User: The target is a PEP-CTERM protein-sorting domain-containing protein from Psychromonas: MKKSISLLATSMALLLATGTASARLIDGRIDFVGAAMIVTNSTEVISFDFDGTTLVSNFDGLVTGDFDGLESTAAPFTDFNVSDTAPIPLWTAGTFTFNITSFTKNQVTGGYLGDAVIGGTGIISSTDMNLDDTAGIWKLTAQGNKNLVSFSSTTVPAPAGAALLGLGLLGFGFARRNKKAS

The starting nanobody is: DVQLVESGGGLVQPGGSLRLSCAASGRISSRSIFGWFRQAPGKAREFVVAIYKDRPLSDAVSLEGRFTISRDNAKNTVYLQINSLRPEDTAVYYCASTDGYIIIGFDNIEAYAYWGQGTLVTVSS

The predicted pose of the binder on its target:
Amino acid sequence: MKKSISLLATSMALLLATGTASARLIDGRIDFVGAAMIVTNSTEVISFDFDGTTLVSNFDGLVTGDFDGLESTAAPFTDFNVSDTAPIPLWTAGTFTFNITSFTKNQVTGGYLGDAVIGGTGIISSTDMNLDDTAGIWKLTAQGNKNLVSFSSTTVPAPAGAALLGLGLLGFGFARRNKKAS
Amino acid sequence: DVQLVESGGGLVQPGGSLRLSCAASGRISSRSIFGWFRQAPGKAREFVVAIYKDRPLSDAVSLEGRFTISRDNAKNTVYLQINSLRPEDTAVYYCASTDGYIIIGFDNIEAYAYWGQGTLVTVSS
Repeated sequence: MKKSISLLATSMALLLATGTASARLIDGRIDFVGAAMIVTNSTEVISFDFDGTTLVSNFDGLVTGDFDGLESTAAPFTDFNVSDTAPIPLWTAGTFTFNITSFTKNQVTGGYLGDAVIGGTGIISSTDMNLDDTAGIWKLTAQGNKNLVSFSSTTVPAPAGAALLGLGLLGFGFARRNKKAS
Repeated sequence: DVQLVESGGGLVQPGGSLRLSCAASGRISSRSIFGWFRQAPGKAREFVVAIYKDRPLSDAVSLEGRFTISRDNAKNTVYLQINSLRPEDTAVYYCASTDGYIIIGFDNIEAYAYWGQGTLVTVSS
């Protein structure tokens, strides 16, 4: 009986000694519905002016993970030119902010009333100190003469193998923390 | 609807300068793009330059920076400054504006819903 009590006390002390603040990467998908003015030439998007009434989507499967619960809430978008210097502010929703870091696709097809597709990479951040800055991707599609555009942002997940290895360096929040000093 | 009235055309010497004006009136959206087009004798109407708010969107590379667009939002007037005029700049110059939220192809004539009657620029040879 006394040996078992000592083992439990040691285990509890060890758990307490490791209990520092930790952060993890953001995980999920978030889609938006709203209006924008999109200026293009014949081949590519040049700039965006948003109407300021963009909402987080409420369709099943389009808002997941850490973005869960933001459905139908306001999500301000920031006007930008594609030629702006990164990082470029794109959207804010709840505690989350997305900044564009690069453009990996920019294409206009189908002539005057055709389609526009633009997307790239960015960084998702949160005012929640338990959430680290996280790499993300973004995509915007616009269709002809519709006054409605679709926006999607998705986190880039950490490699599952690196997270599963549980290496003290790779798989735990302290290896991912950018904000533990804040 | 939007009405566009160009002015400032005329006869000029080679190497001269000219400023064209486009007075816009009626229901003008803050989202409108204004463009200048020109049509030389026997040629198709071609894009020259466009402006969105106070930002020039493009000029034709072949124009070598001789064409400068600007806008006075208080007067709803768009200007085209043409410097170092050449005989090949002889054309009827048209002001045009877009309508709607999504503007695809600001260099595409089909994007423009409203047009002025044009002003003639003649550069003597």

How does it sit?

Model: Every structure and outcome here is computed, not measured. With each chain numbered sequentially, the binder's CDR1 and CDR2 cover the target's strand residues Met37 and Val39 and form salt bridges to its Asp49 and Asp51. CDR3 lies along the target's Thr40 to Ser42 and against its loop residue Tyr112.

User: Is changing the binder's arginine 31 to aspartate a gain or a loss?

Model: A predicted loss. Arg31, in CDR1, packs on the target's Met37 and forms a salt bridge with its Asp51. Aspartate probably brings repulsion instead, and no reliable pose emerges.

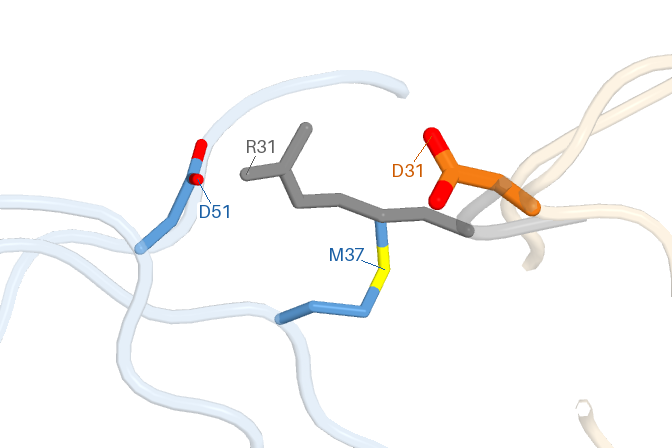
Arginine 31 to aspartate near Met37 and Asp51, with the old side chain gray, the new orange and target residues blue. In every panel, a dashed line is a polar contact in that particular model; the text follows the consensus of the predictions, so the two can differ.

User: How would arginine 31 to isoleucine change engagement?

Model: It sharply weakens predicted engagement, leaving the placement uncertain. Isoleucine cannot pair with the target's Asp51, so hydrophobic packing alone seems a poor replacement.

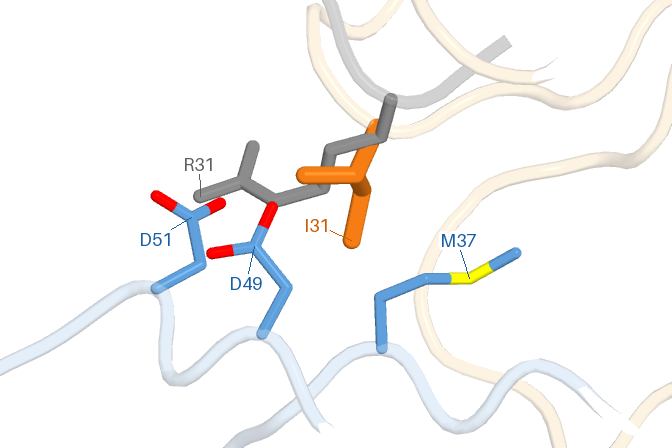
Arginine 31 to isoleucine, with the target's Met37, Asp49 and Asp51.

User: Is isoleucine 104 to leucine with phenylalanine 106 to serine an improvement?

Model: No, a predicted step backward. In CDR3, Ile104 rests on the target's Tyr112, while Phe106 covers its Val39, Thr40 and Asn41 and makes a backbone hydrogen bond with Thr40. Serine gives up that broad ring, but with two substitutions and no trustworthy pose, the blame is unclear.

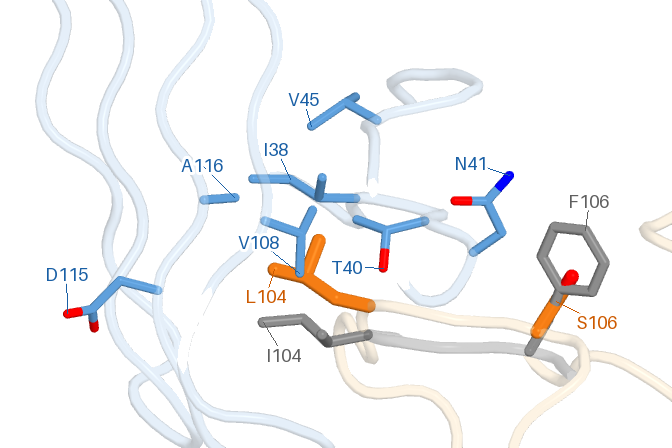
Isoleucine 104 to leucine and phenylalanine 106 to serine, overlaid on the earlier pose near the target's Ile38, Thr40 and Asn41.

User: Is isoleucine 104 to leucine alone a gain or a loss?

Model: A large predicted loss, with no dependable pose. Leucine is just as hydrophobic but branches farther from the backbone, so shape seems to matter beside the target's Tyr112.

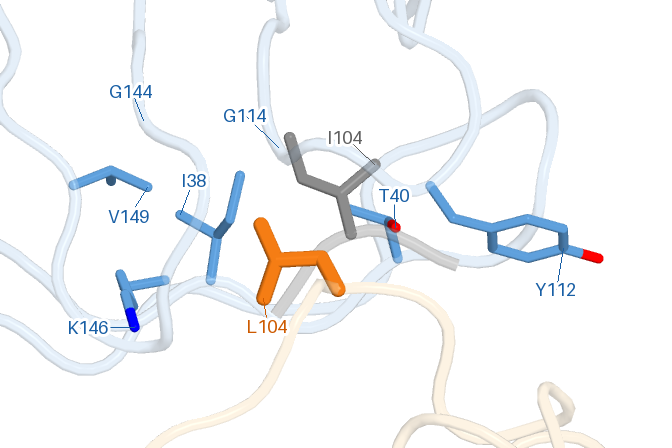
Isoleucine 104 to leucine, with the target's Ile38, Thr40 and Tyr112.

User: What does glycine 105 to alanine do to engagement?

Model: Predicted engagement is about unchanged. This CDR3 position trades a backbone hydrogen bond to the target's Thr40 for packing on its Tyr112, while the binder's Ile103 and Ile104 gain contacts with the target's Ile38. The changes may cancel out, and the starting sequence remains the working design.

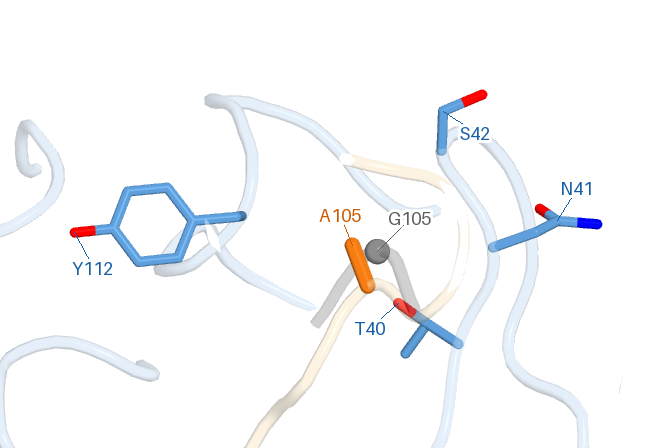
Glycine 105 to alanine, with the target's Thr40 and Tyr112.

User: Does isoleucine 104 to aspartate improve on the working design?

Model: No, a large step backward in the prediction, and the binder has no clear placement. A charged carboxylate is probably a poor substitute for hydrocarbon against the target's Tyr112.

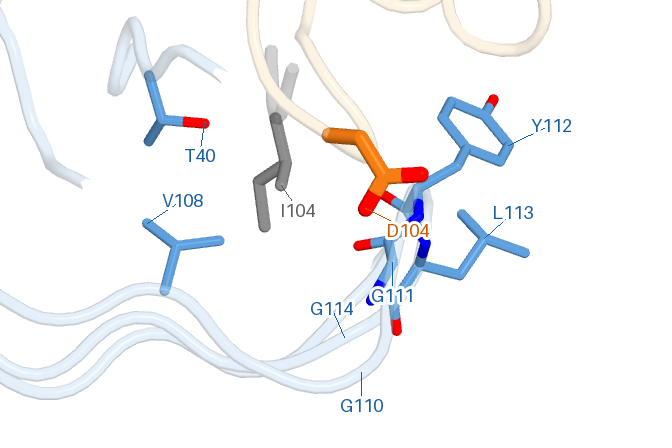
Isoleucine 104 to aspartate, overlaid on the earlier pose near the target's Thr40 and Tyr112.

User: Is arginine 31 to tyrosine with leucine 57 to tryptophan a gain or a loss?

Model: A large predicted loss, without a credible pose. Tyrosine lacks the charge to pair with the target's Asp51, and tryptophan adds bulk where CDR2's Leu57 meets the target's Val39. Either could be responsible.

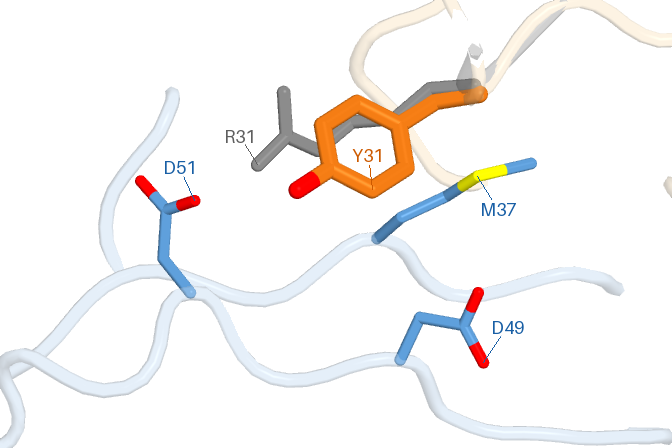
Arginine 31 to tyrosine, overlaid on the earlier pose near the target's Met37 and Asp51.

User: How would isoleucine 104 to valine with phenylalanine 106 to tyrosine change engagement?

Model: It strengthens predicted engagement, and this becomes the working design. Position 104 leaves the target's Tyr112 to pack on its Met37 and form backbone hydrogen bonds with its Ile38 and Thr40. Tyr106 keeps phenylalanine's contacts and adds the target's Ile46, while the binder's Ile103 now meets the target's Ile38. CDR3 appears to pair with the target strand, which would suit valine's strand-favoring shape, though neither substitution can be credited alone.

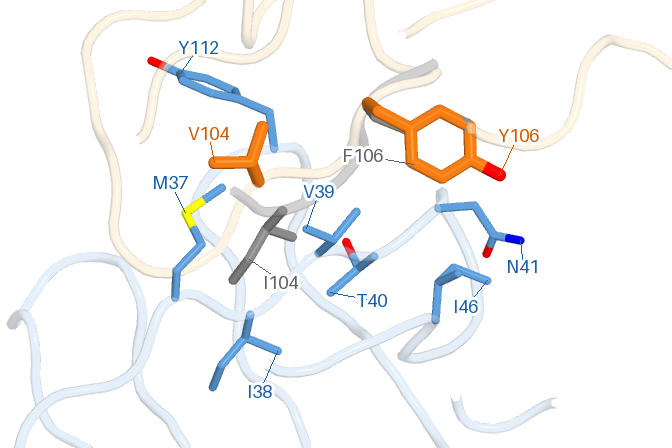
Isoleucine 104 to valine and phenylalanine 106 to tyrosine, with the target's Met37 to Asn41 and Ile46.

User: Is tyrosine 52 to aspartate an improvement?

Model: No, a predicted step backward, with the pose in doubt. Tyr52, in CDR2, covers the target's Met37, Val39 and Asp49 and hydrogen-bonds to that aspartate. The substitution removes the ring and probably sets like charges together.

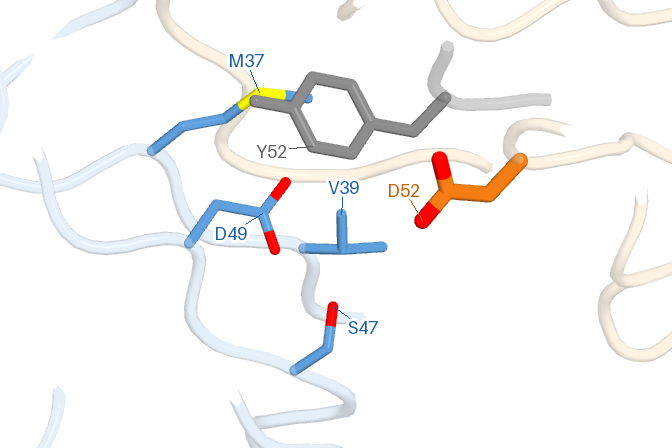
Tyrosine 52 to aspartate, with the target's Met37, Val39 and Asp49.

User: And tyrosine 52 to isoleucine, gain or loss?

Model: A large predicted loss, again with no settled pose. Isoleucine is hydrophobic but cannot hydrogen-bond to the target's Asp49. The site seems to need tyrosine's ring, its hydroxyl or both.

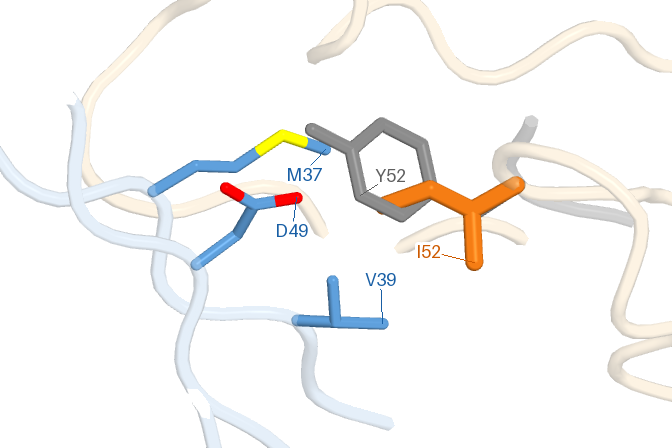
Tyrosine 52 to isoleucine, with the target's Met37, Val39 and Asp49.

User: How does isoleucine 102 to threonine affect engagement?

Model: Predicted engagement stays about level, so Ile102 is kept. Both residues make a backbone hydrogen bond from CDR3 to the target's Ile38. Threonine swaps packing on the target's Asn147 for a hydrogen bond to its Lys146 backbone, and the binder's Arg55 stops packing on the target's Asn81. Threonine branches like isoleucine, which may explain the tolerance.

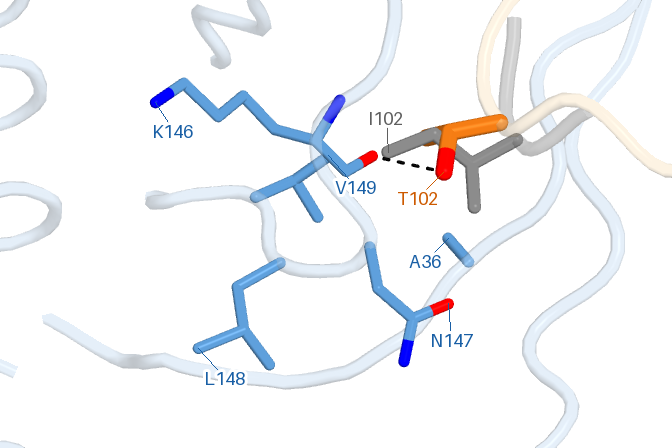
Isoleucine 102 to threonine, with the target's Lys146 and Asn147.

User: Does glycine 105 to valine improve on the working design?

Model: Yes, a predicted improvement, and it is carried forward. Gly105 by now only grazes the target's Thr40. Valine packs against the target's Asn41, Ser42 and Tyr112 and forms a backbone hydrogen bond with Tyr112, while the binder's Ile103 gains the target's Leu113. Valine may fill the space between two target loops better than alanine, although alanine was tried in an earlier design.

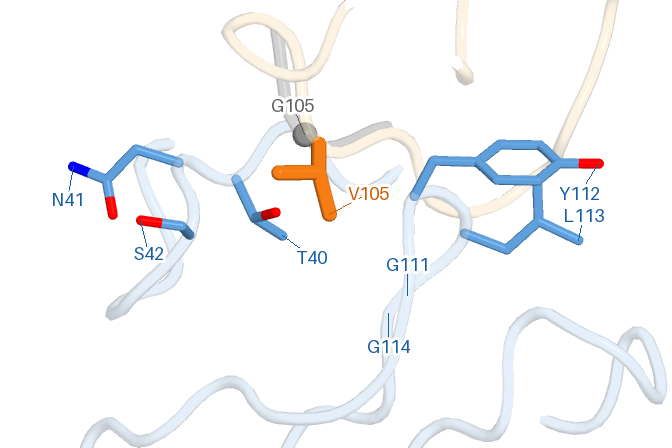
Glycine 105 to valine, with the target's Asn41, Ser42 and Tyr112.

User: Is arginine 55 to tyrosine with isoleucine 102 to leucine a gain or a loss?

Model: A predicted loss. In CDR2, Tyr55 still packs on the target's Asn81 but lacks arginine's hydrogen bonds to its Ser47 and Asn81. Leu102 keeps isoleucine's contacts. The missing bonds are a plausible cause, but leucine may contribute.

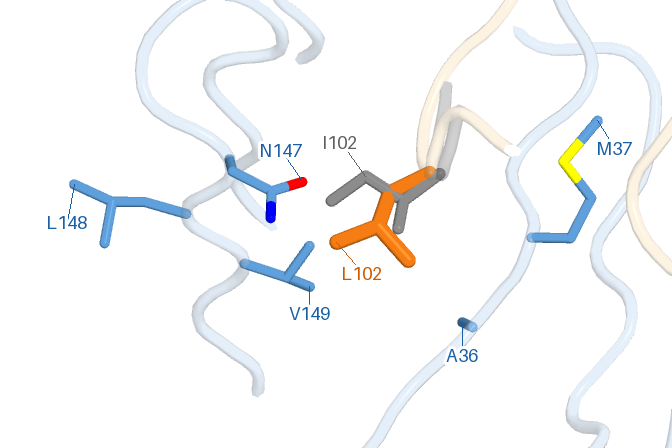
Isoleucine 102 to leucine, with the target's Met37 and Asn147.

User: How would leucine 57 to tyrosine change engagement?

Model: It strengthens predicted engagement and joins the working design. Tyrosine keeps leucine's packing on the target's Val39, reaches its Ile46 and hydrogen-bonds to its Ser47. A ring with a polar tip seems to suit this mixed surface, even though the binder's Asp107 loses its packing on the target's Asn41.

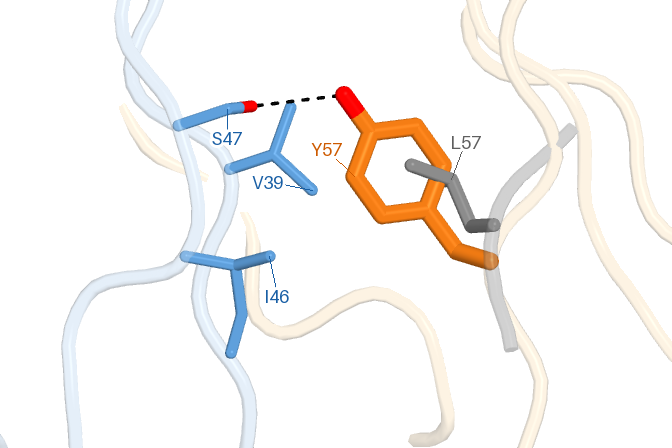
Leucine 57 to tyrosine, with the old binder overlaid on the new pose near the target's Val39, Ile46 and Ser47.

User: Is isoleucine 102 to leucine with aspartate 107 to leucine an improvement?

Model: No, a large predicted step backward. Leu102 again keeps its contacts, and Leu107 packs on the target's Asn41, which aspartate only brushes in this CDR3 position. The contacts do not explain the drop. Leu102 appears in two losing designs, but never alone.

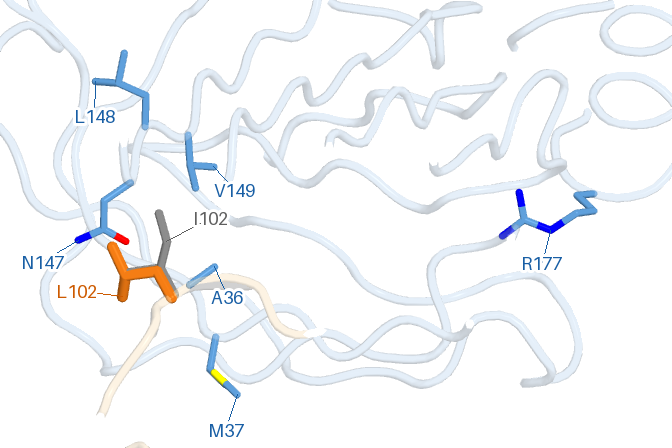
Isoleucine 102 to leucine, with the target's Ala36, Met37 and Asn147.

User: Is tyrosine 101 to histidine a gain or a loss?

Model: A predicted loss. Either ring packs from CDR3 onto the target's Leu113, but contacts shift elsewhere. The binder's Ile103 leaves the target's Thr40 for its Ala142 and Gln143, Val104 loses a hydrogen bond to that threonine, and Arg31 loses its salt bridge to the target's Asp51. The larger ring may help hold the binder in position.

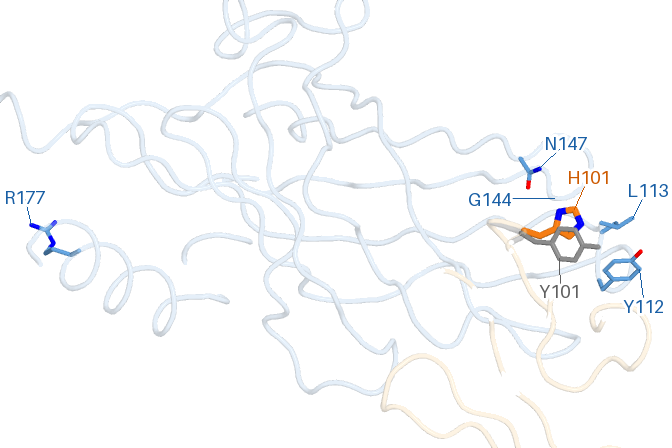
Tyrosine 101 to histidine, with the target's Tyr112, Leu113 and Asn147.

User: Which design is best overall, and what does this target want?

Model: The best carries Tyr57, Val104, Val105 and Tyr106: DVQLVESGGGLVQPGGSLRLSCAASGRISSRSIFGWFRQAPGKAREFVVAIYKDRPYSDAVSLEGRFTISRDNAKNTVYLQINSLRPEDTAVYYCASTDGYIIVVYDNIEAYAYWGQGTLVTVSS

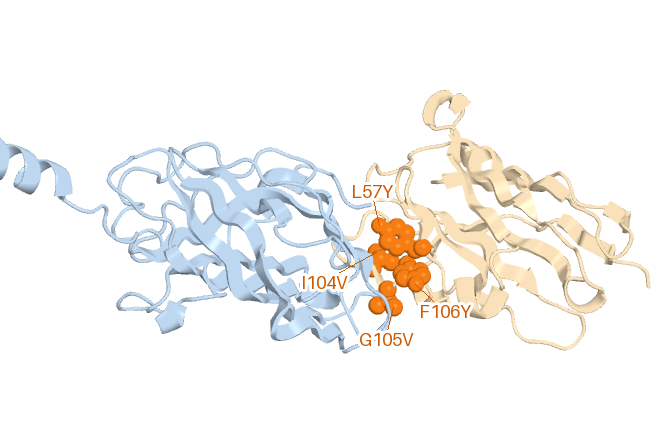
The whole final complex, with the target pale blue, the binder pale orange and the changed side chains as orange spheres.

It is predicted to bind far better than the start, with moderate confidence in the interface.

The predictions favor a CDR3 whose backbone pairs with the target's Ile38 and Thr40. That means side chains branched near the backbone: isoleucine or threonine at binder position 102, and valine at 104 and 105. They also favor aromatic rings at 101 and 106, with tyrosine in the best design.

In CDR1 and CDR2, they favor Arg31 and Lys53 facing the target's Asp51 and Asp49, and Arg55 beside its Asn81. Tyrosines at 52 and 57 cover the hydrophobic patch around the target's Val39 while hydrogen-bonding to its edges.

They disfavor aspartate or isoleucine at binder positions 31 and 52, leucine or aspartate at 104, and histidine at 101. Leucine at 102 is suspect, though only from paired substitutions.